# Reading an antibody interface on a DUF4258 protein

The surface covered by this antibody Fv spans helices, strands and loops of a DUF4258 domain-containing protein from Ignavibacteria.

Target sequence: MSNFILSEHAKKVITERKIDVKWIDQACRKPDHVDNDKKSINLEHRLKIITDYDNRVLRVVCNVESDPITIVTAFFDRRMKGELK

Starting antibody: VH: QVQLQESGPGLVKPSETLSLTCTVSGGSISNYAWSWIRQPPGKGLEWIGYIEYPDETYYNPSLKSRVTISVDTAKNQFSLNLNSVTAADTAVYYCARNYEYYGDSSSLYDHLDVWGQGTPVTVSS VL: DIVMTQSPLSLPVTPGEPASMSCRSSQSLQDIFGTSALDWYLQKPGQSPQLLIYLASNRFSGVSDRFSGSGSGTNFTLKISRVEAEDVGVYYCMQAHNGRFTFGPGTKVDIK

Folding the sequences together gives this model.
């Protein structure tokens, strides 16, 4: 069960970057790593290794002040590949 | 240290398929995205498309119906096929590496940090 | 689609003097975090393009501090504080905002 809202920016970048929403859901529910955003207290970065896509690392930026959480943006972070495990 | 080199025929007949290969040395193809760009004689640069390793492709909408970009991991190469060429496809063709830089920690964009030398292709009868 | 324009298309320069050129996009290149996805590339005569400035204002590794980029949103400027003969070439801006790349038409810089 997904429990998140996509912001308008997130909808745009998910389409542009061809990110499957199932991967967003995985990162939100069972992240492999969580960072706090350096500038905004209400944002978390939830990182998930996507085994179905060459073990690339999906970084999902979430506003956790809201319930359900709001997905602000998402992207595959090439620098993190192989770094979480 | 990473170097890119285009190869392929310099002359292609109209209506045929233009096929080019970019060989990557000094680095692995498996960690980046890889672009093709072209430049018609005396004109500006036109981005053709890129492939996000291993197989996700993104194409210039004006060329999308004719373009295929692919990777050969074993040869450390990526390739461009452009179908049904005309004289308008005469250009120097470049390959380039997409490398990401962060703006903010939440902003990530690709930049073309390494370019091949370019290979001229003429479409002529 | 995002349309990129540059002015001037031809820029005659005098060595030792400053030079400035502009790039404009049909839509804002700024994301919700304030980052503008705009690069500058230089193509010297007979050479491949090379990255100079990324994300509007960041100099790429090895690029002289004579080059500076500025601007945000839809309007961007590249400045050369003191032009040298080796700066001759065509300067292209490129947007990367929408998951695609679009180059401007270029500003050709030549010695007067």
């Amino acid at each position: 069960m997904s429990n998140f809202i996509l912001s308008e920016h997130a909808k745009k970048v998910i389409t542009e970057r061809k990110i499957d929403v199932k991967w967003i859901d995985q990162a939100c529910r069972k992240p492999d790593h969580v960072d706090n955003d350096k500038k905004s207290i209400n944002l978390e970065h939830r990182l998930k290794i996507i085994t179905d896509y060459d073990n690339r690392v999906l970084r999902v930026v979430c506003n956790v002040e809201s319930d359900p959480i709001t997905i602000v943006t998402a992207f595959f972070d090439r620098r993190m590949k192989g770094e979480l495990k | 240290q990473v170097q890119l080199q285009e190869s392929g025929p310099g002359l292609v007949k109209p209506s045929e398929t233009l096929s080019l290969t970019c060989t990557v040395s000094g680095g692995s193809i498996s960690n980046y995205a890889w672009s093709w760009i072209r430049q018609p004689p005396g004109k500006g640069l036109e981005w053709i498309g890129y492939i996000e390793y291993p197989d996700e492709t993104y194409y210039n909408p004006s060329l999308k119906s004719r373009v295929t970009i692919s990777v050969d991991t074993a040869k450390n190469q990526f390739s461009l096929n452009l179908n049904s060429v005309t004289a308008a496809d005469t250009a120097v063709y470049y390959c380039a590496r997409n490398y990401e830089y962060y703006g903010d920690s939440s902003s990530l964009y690709d930049h073309l940090d390494v370019w091949g030398q370019g290979t001229p292709v003429t479409v002529s009868s | 689609d995002i349309v990129m324009t540059q002015s001037p298309l031809s820029l005659p320069v005098t060595p030792g003097e400053p030079a400035s050129m502009s790039c404009r996009s049909s839509q804002s290149l700024q994301d919700i975090f304030g980052t503008s996805a705009l690069d500058w590339y230089l193509q010297k005569p007979g050479q491949s393009p090379q990255l100079l400035i990324y994300l509007a204002s960041n100099r790429f590794s090895g690029v002289s501090d004579r080059f500076s980029g500025s601007g945000s949103g839809t309007n961007f400027t590249l400045k050369i504080s003191r032009v040298e003969a080796e700066d001759v070439g065509v300067y292209y801006c490129m947007q990367a905002h929408n998951g695609r790349f679009t180059f401007g038409p270029g500003t050709k810089v030549d010695i007067k």

Numbering runs sequentially along each chain. Residues labelled heavy or light belong to the antibody, and all others to the target. Helices contribute H9, K12, E16, R17, R78 and R79 to the site, strands include H45, R56 and F75, and loops include K18, D37, K39 and Y53.

Nothing here is measured: the structures are predicted, and every effect on binding is a judgment from a model's scoring of the interface. Each variant is compared with the parent sequence, the best design up to that point.

## 1. Heavy S106G and light N98S

Heavy S106, in CDR-H3, hydrogen-bonds to D37 and H45 and rests against V61. Light N98, in CDR-L3, only grazes E16.

The variant ranks lower. The glycine keeps only faint contacts, the new light-chain serine has no consistent partner, and CDR-H2 loses hydrogen bonds to R17 and K18. Removing the heavy S106 hydroxyl is a plausible cause, but the changes are not separated.

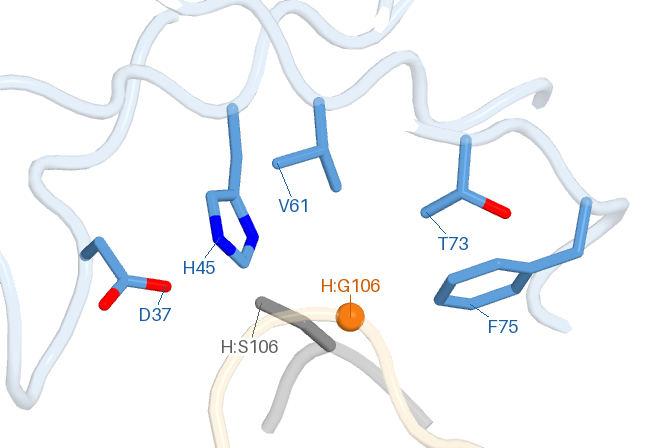
Heavy S106G near D37, H45 and V61, with the old side chain gray, the new one orange and target residues blue. Here and below, any dashes link polar atoms that lie close in one sampled model; some don't hold up in repeat predictions, and the text doesn't count them.

## 2. Heavy N98T

Heavy N98, at the start of CDR-H3, makes only marginal contact with R78.

Threonine proves far inferior by the score, and the model cannot place the antibody with confidence. So faint a contact does not explain this. Perhaps the asparagine supports a loop shape that a β-branched residue disturbs.

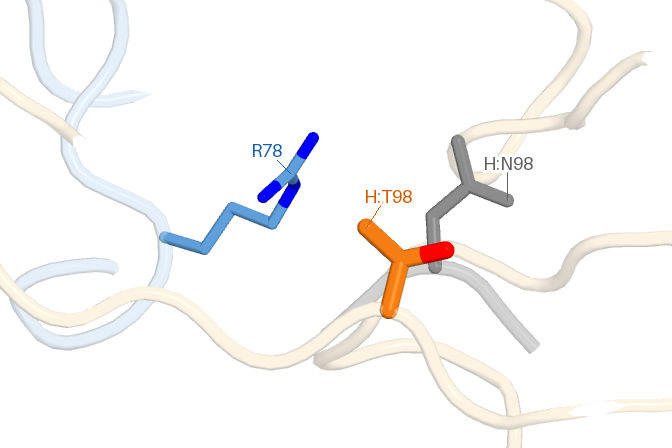
Heavy N98T beside R78.

## 3. Heavy L108Y

Heavy L108, in CDR-H3, lies against the ring of F75.

This variant ranks higher and becomes the parent sequence. Tyrosine keeps the F75 contact, hydrogen-bonds to R78 and adds a backbone hydrogen bond to R17. A ring with a polar tip seems to suit a hydrophobic spot bordered by arginines.

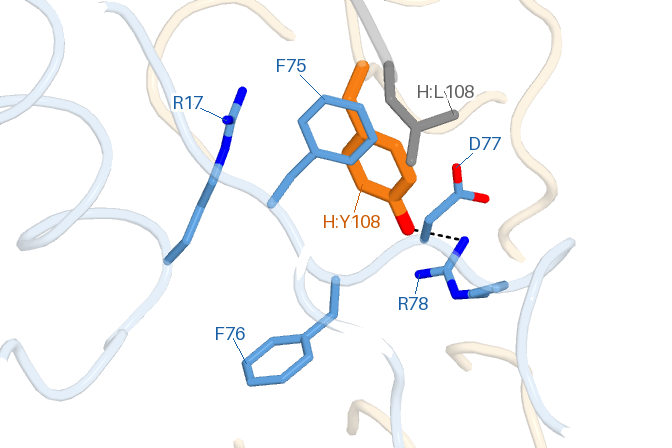
Heavy L108Y among R17, F75 and R78.

## 4. Heavy S106Y

In the parent sequence, heavy S106 hydrogen-bonds to D37 and H45.

With tyrosine here, the design ranks lower. The ring leans on H45, but both hydrogen bonds disappear, and a new salt bridge from heavy D104 to K38 does not compensate. The site probably prefers a hydroxyl held close to the backbone.

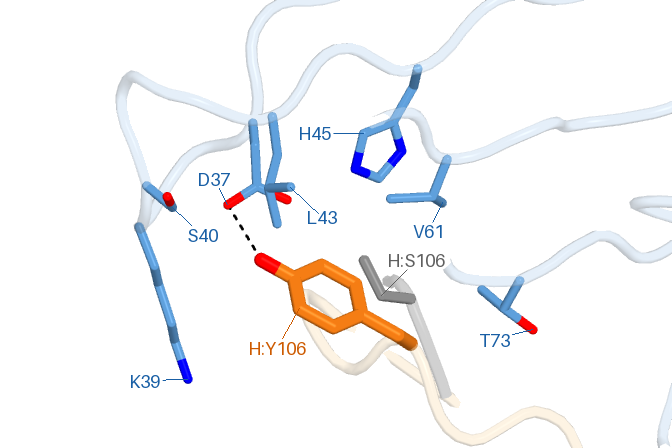
Heavy S106Y near D37, H45 and V61.

## 5. Heavy Y108F

This change removes the hydroxyl from heavy Y108, which contacts F75 and hydrogen-bonds to R17 and R78.

The result is inferior by the score. Phenylalanine preserves the F75 contact and the backbone bond to R17, losing only the bond to R78. This clean comparison suggests that the hydroxyl itself contributes.

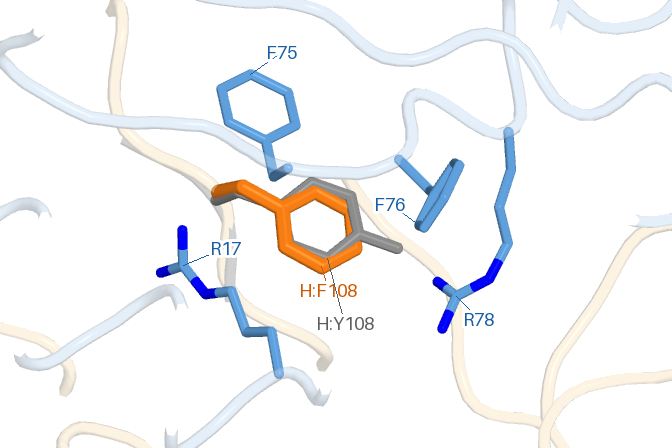
Heavy Y108F with R17, F75 and R78.

## 6. Heavy N31D and heavy Y108P

Heavy N31, in CDR-H1, hydrogen-bonds to the R78 backbone and touches K81. Heavy Y108 links R17, F75 and R78.

The pair ranks far lower. Aspartate merely brushes R78, while proline retains only the F75 contact. Proline has neither a hydroxyl nor a backbone NH, which could explain much of the drop, though either change may contribute.

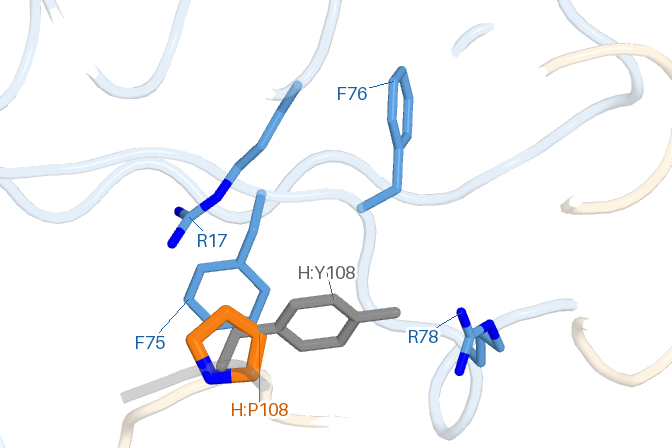
Heavy Y108P with R17, F75 and R78.

## 7. Heavy Y53D and heavy D110Y

Heavy Y53, in CDR-H2, sits loosely beside the target's Y53, D54, R56 and K81. Heavy D110, in CDR-H3, forms a salt bridge with R78.

By the score this variant is far inferior, and no reliable binding arrangement emerges. Removing a charge partner of R78 may be responsible, as may bringing an acid close to D54.

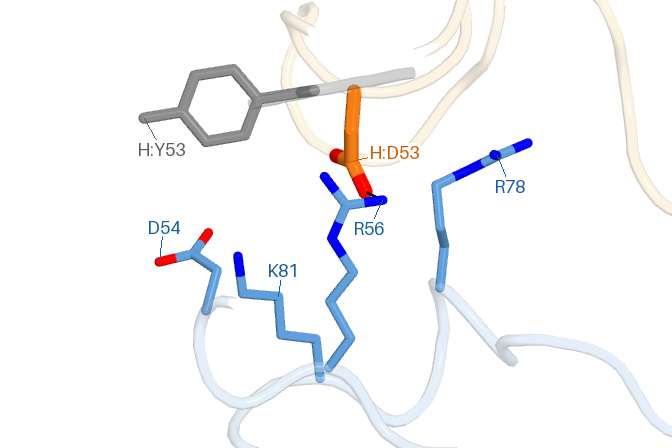
Heavy Y53D near D54, R56, R78 and K81.

## 8. Heavy Y32N

Heavy Y32, in CDR-H1, lies at the fringe of the interface, just within reach of R78.

The ranking is essentially unchanged, so the parent sequence stays. Asparagine is similarly peripheral, suggesting that the aromatic ring contributes little here.

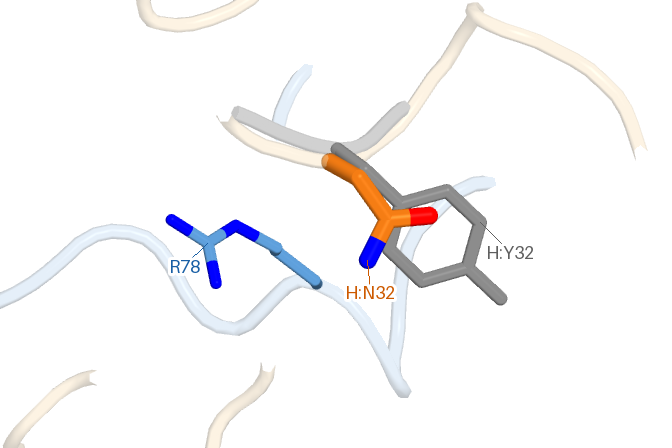
Heavy Y32N beside R78.

## 9. Heavy Y58F and heavy Y99F

Heavy Y58, in CDR-H2, lies across R17 and K18 and hydrogen-bonds to the R17 backbone. Heavy Y99, in CDR-H3, hardly reaches R78.

Together the changes rank higher, and both enter the parent sequence. Heavy F58 still covers R17 and K18 without the hydrogen bond, heavy F99 stays marginal, and heavy Y102 gains contact with D77. The ring at heavy 58 appears sufficient, but neither change can be credited alone.

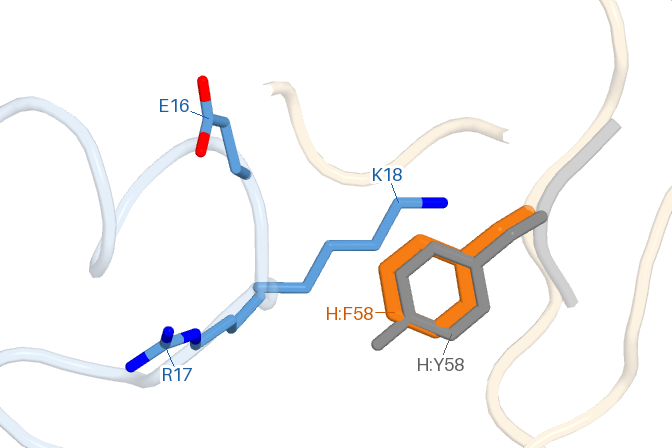
Heavy Y58F against E16, R17 and K18.

## 10. Heavy E52R and heavy Y53S

Heavy E52, in CDR-H2, rests on R56 and forms salt bridges with R56 and R78. Its neighbour, heavy Y53, has only glancing contacts.

This combination ranks far lower, leaving the model unsure how the proteins fit together. An arginine between two target arginines would replace attraction with repulsion. That is the likeliest explanation, although losing the heavy Y53 ring may also matter.

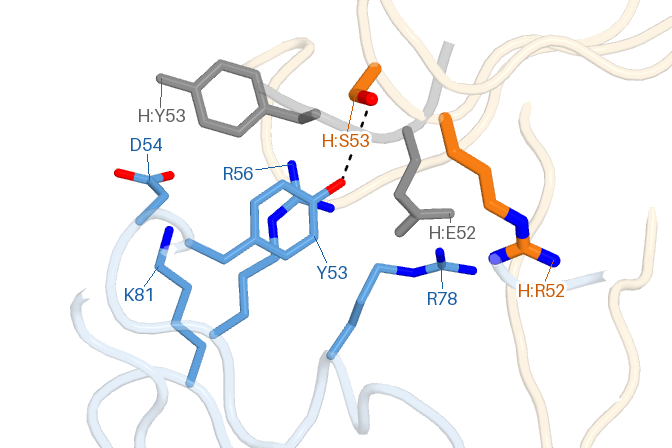
Heavy E52R and heavy Y53S near the target's Y53, D54, R56 and R78.

## 11. Heavy Y32D

Heavy Y32 still makes only slight contact with R78.

Aspartate is superior by the score and is carried forward. It too remains peripheral, but heavy D55 gains a hydrogen bond to the target's Y53 and heavy E100 gains one to the R78 backbone, while heavy N31 lets go of R78. Since neutral asparagine made no difference, longer-range attraction to this basic patch is a reasonable inference.

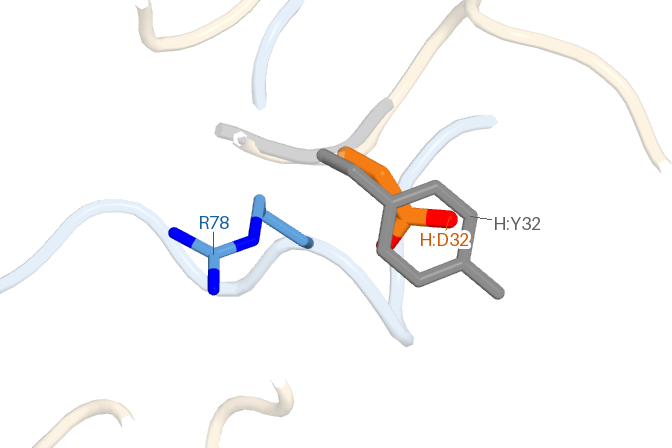
Heavy Y32D beside R78.

## 12. Heavy N31D and heavy E100G

Heavy N31 now hydrogen-bonds to K81. Heavy E100, in CDR-H3, engages R78 and R79 through salt bridges and bonds to their backbone, but sits near the like-charged D77.

The variant ranks about level with the parent sequence and is not kept. Glycine gives up nearly all those contacts, heavy Y102 loses D77, and heavy D31 makes a backbone hydrogen bond to R79. Relief of repulsion from D77, or the new acid, may offset the losses.

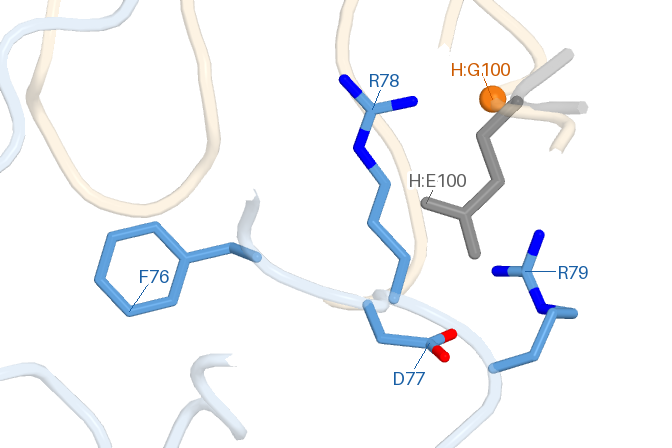
Heavy E100G near D77, R78 and R79.

## 13. Heavy E100G and light G99N

The heavy E100 side chain, paired with R78 and R79, is removed again. Light G99, in CDR-L3, only skims E16.

This pairing is inferior by the score. Light N99 touches E16 and hydrogen-bonds to its backbone, but the heavy E100 salt bridges vanish, as do heavy Y102's contacts with D77. No new acid replaces the lost charge, which may matter, though the light-chain change could also be costly.

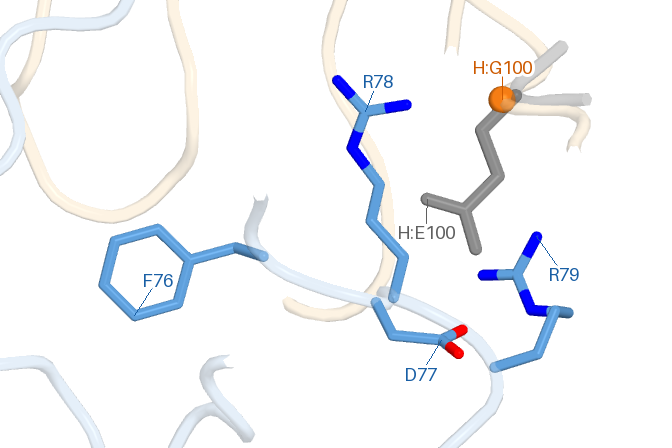
Heavy E100G with F76, D77, R78 and R79.

## 14. Heavy D110E and light H97K

Heavy D110 forms a salt bridge with R78, and light H97, in CDR-L3, makes a backbone hydrogen bond to K12.

The design ranks far lower. Glutamate keeps the R78 bridge, but the lysine finds no stable contact, and heavy E100 and heavy Y102 lose interactions with R79. The longer acid may displace CDR-H3, or K12 may repel the lysine. Conserving a salt bridge does not guarantee conserving its surroundings.

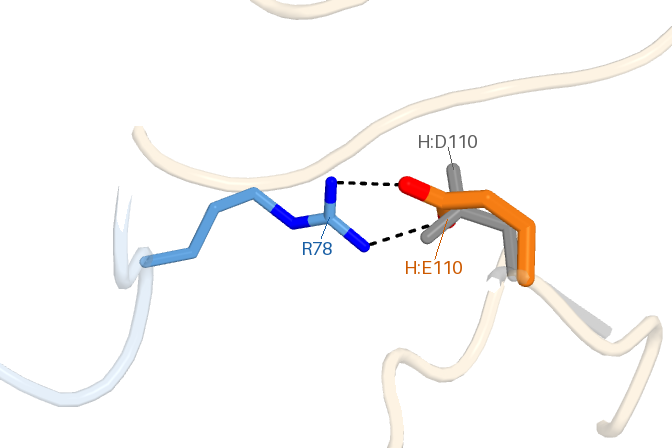
Heavy D110E beside R78.

## 15. Heavy E56L

Heavy E56, in CDR-H2, lies along K18 and forms a salt bridge with it.

Leucine ranks lower. It touches K18 and the target's Y53, adding a backbone hydrogen bond to the latter, while heavy Y102 loses bonds to R59 and R79. Hydrophobic contact apparently cannot replace the charge pair.

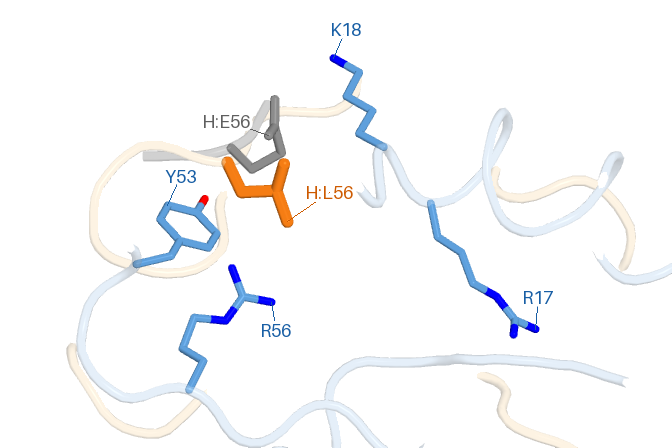
Heavy E56L near the target's R17, K18, Y53 and R56.

## 16. Heavy F58L and heavy Y108V

Heavy F58 covers R17 and K18. Heavy Y108 contacts R17 and F75 and hydrogen-bonds to R17, R78 and the F76 backbone.

The outcome is far inferior by the score. Leucine makes no lasting contact, valine holds only F75, and heavy E56 switches from K18 to R56. The smaller side chains probably cannot span what the rings covered, though their separate costs are unknown.

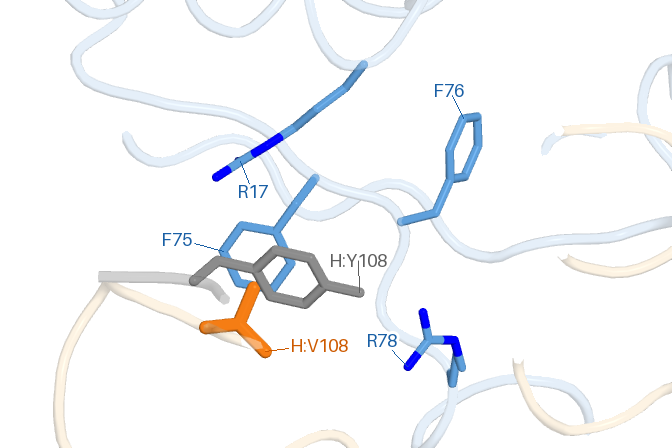
Heavy Y108V with R17, F75, F76 and R78.

## 17. Heavy D32L and heavy S106Y

Heavy D32 sits at the edge of R78's reach, and heavy S106 hydrogen-bonds to H45.

The variant ranks lower. Leucine stays peripheral, tyrosine leans on H45 without bonding, and heavy D55 and heavy E100 lose hydrogen bonds. Both changes are suspect, since one removes a favorable acid and the other has already ranked lower alone.

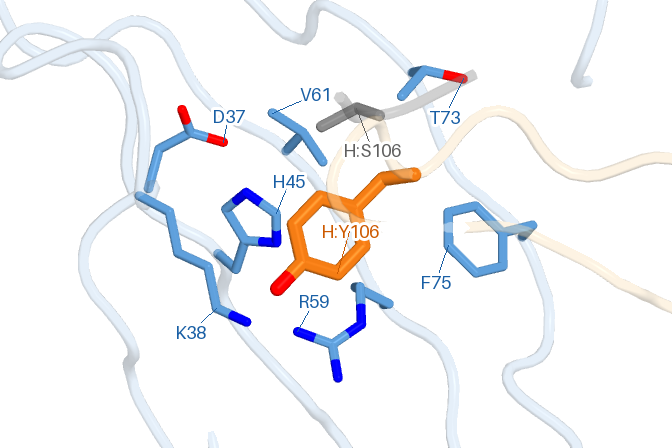
Heavy S106Y near D37, H45 and V61.

## 18. Light G99N

Light G99, which scarcely contacts E16, is now changed by itself.

Asparagine is inferior by the score. It only brushes E16 and R17, while the heavy E56–K18 salt bridge and the heavy Y108–F76 and light H97–K12 hydrogen bonds disappear. Glycine may allow a loop shape that suits these neighbours. This change could therefore account for the drop in variant 13.

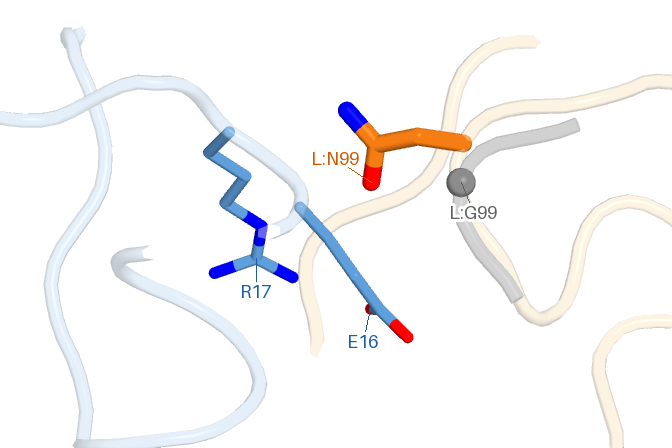
Light G99N beside E16 and R17.

## What the target asks of a binder

The best design is variant 11, which carries heavy Y32D, Y58F, Y99F and L108Y. It ranks far higher than the starting antibody, and its interface is predicted with confidence.

Final antibody: VH: QVQLQESGPGLVKPSETLSLTCTVSGGSISNDAWSWIRQPPGKGLEWIGYIEYPDETFYNPSLKSRVTISVDTAKNQFSLNLNSVTAADTAVYYCARNFEYYGDSSSYYDHLDVWGQGTPVTVSS VL: DIVMTQSPLSLPVTPGEPASMSCRSSQSLQDIFGTSALDWYLQKPGQSPQLLIYLASNRFSGVSDRFSGSGSGTNFTLKISRVEAEDVGVYYCMQAHNGRFTFGPGTKVDIK

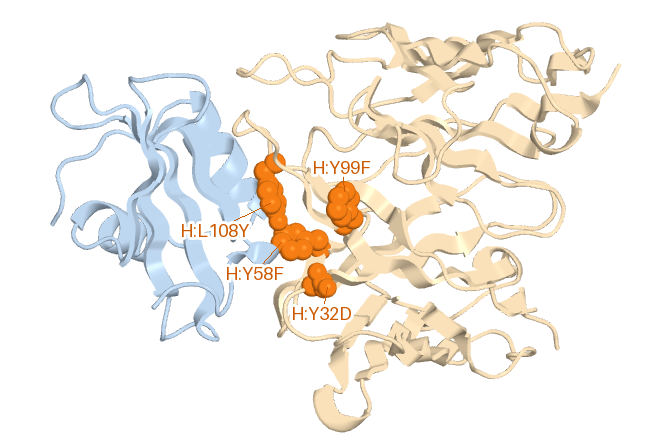
The final complex, with the target pale blue, the antibody pale orange and side chains that differ from the start as orange spheres.

The predictions favor acids facing the target's basic residues: heavy E52 at R56 and R78, heavy E56 at K18, heavy D110 at R78, and heavy D32 at the margin. Heavy E100 also engages R78 and R79, but can be removed without net cost when heavy N31D accompanies the change.

They also favor well-placed rings. Heavy 108 does best as tyrosine, covering F75 and bonding to R78, whereas phenylalanine suffices at heavy 58 against R17 and K18. Heavy Y102, light I32 and light F33 complete the modelled contact with F75, H9 and V72 respectively, although they are never varied.

Elsewhere the predictions favor keeping small residues: serine at heavy 106 beside H45, asparagine at heavy 98 and glycine at light 99. They argue against trading a salt bridge or short hydrogen bond for bulk and, less directly, against shrinking the rings at heavy 58 and 108 or adding positive charge opposite the target's arginines and lysines.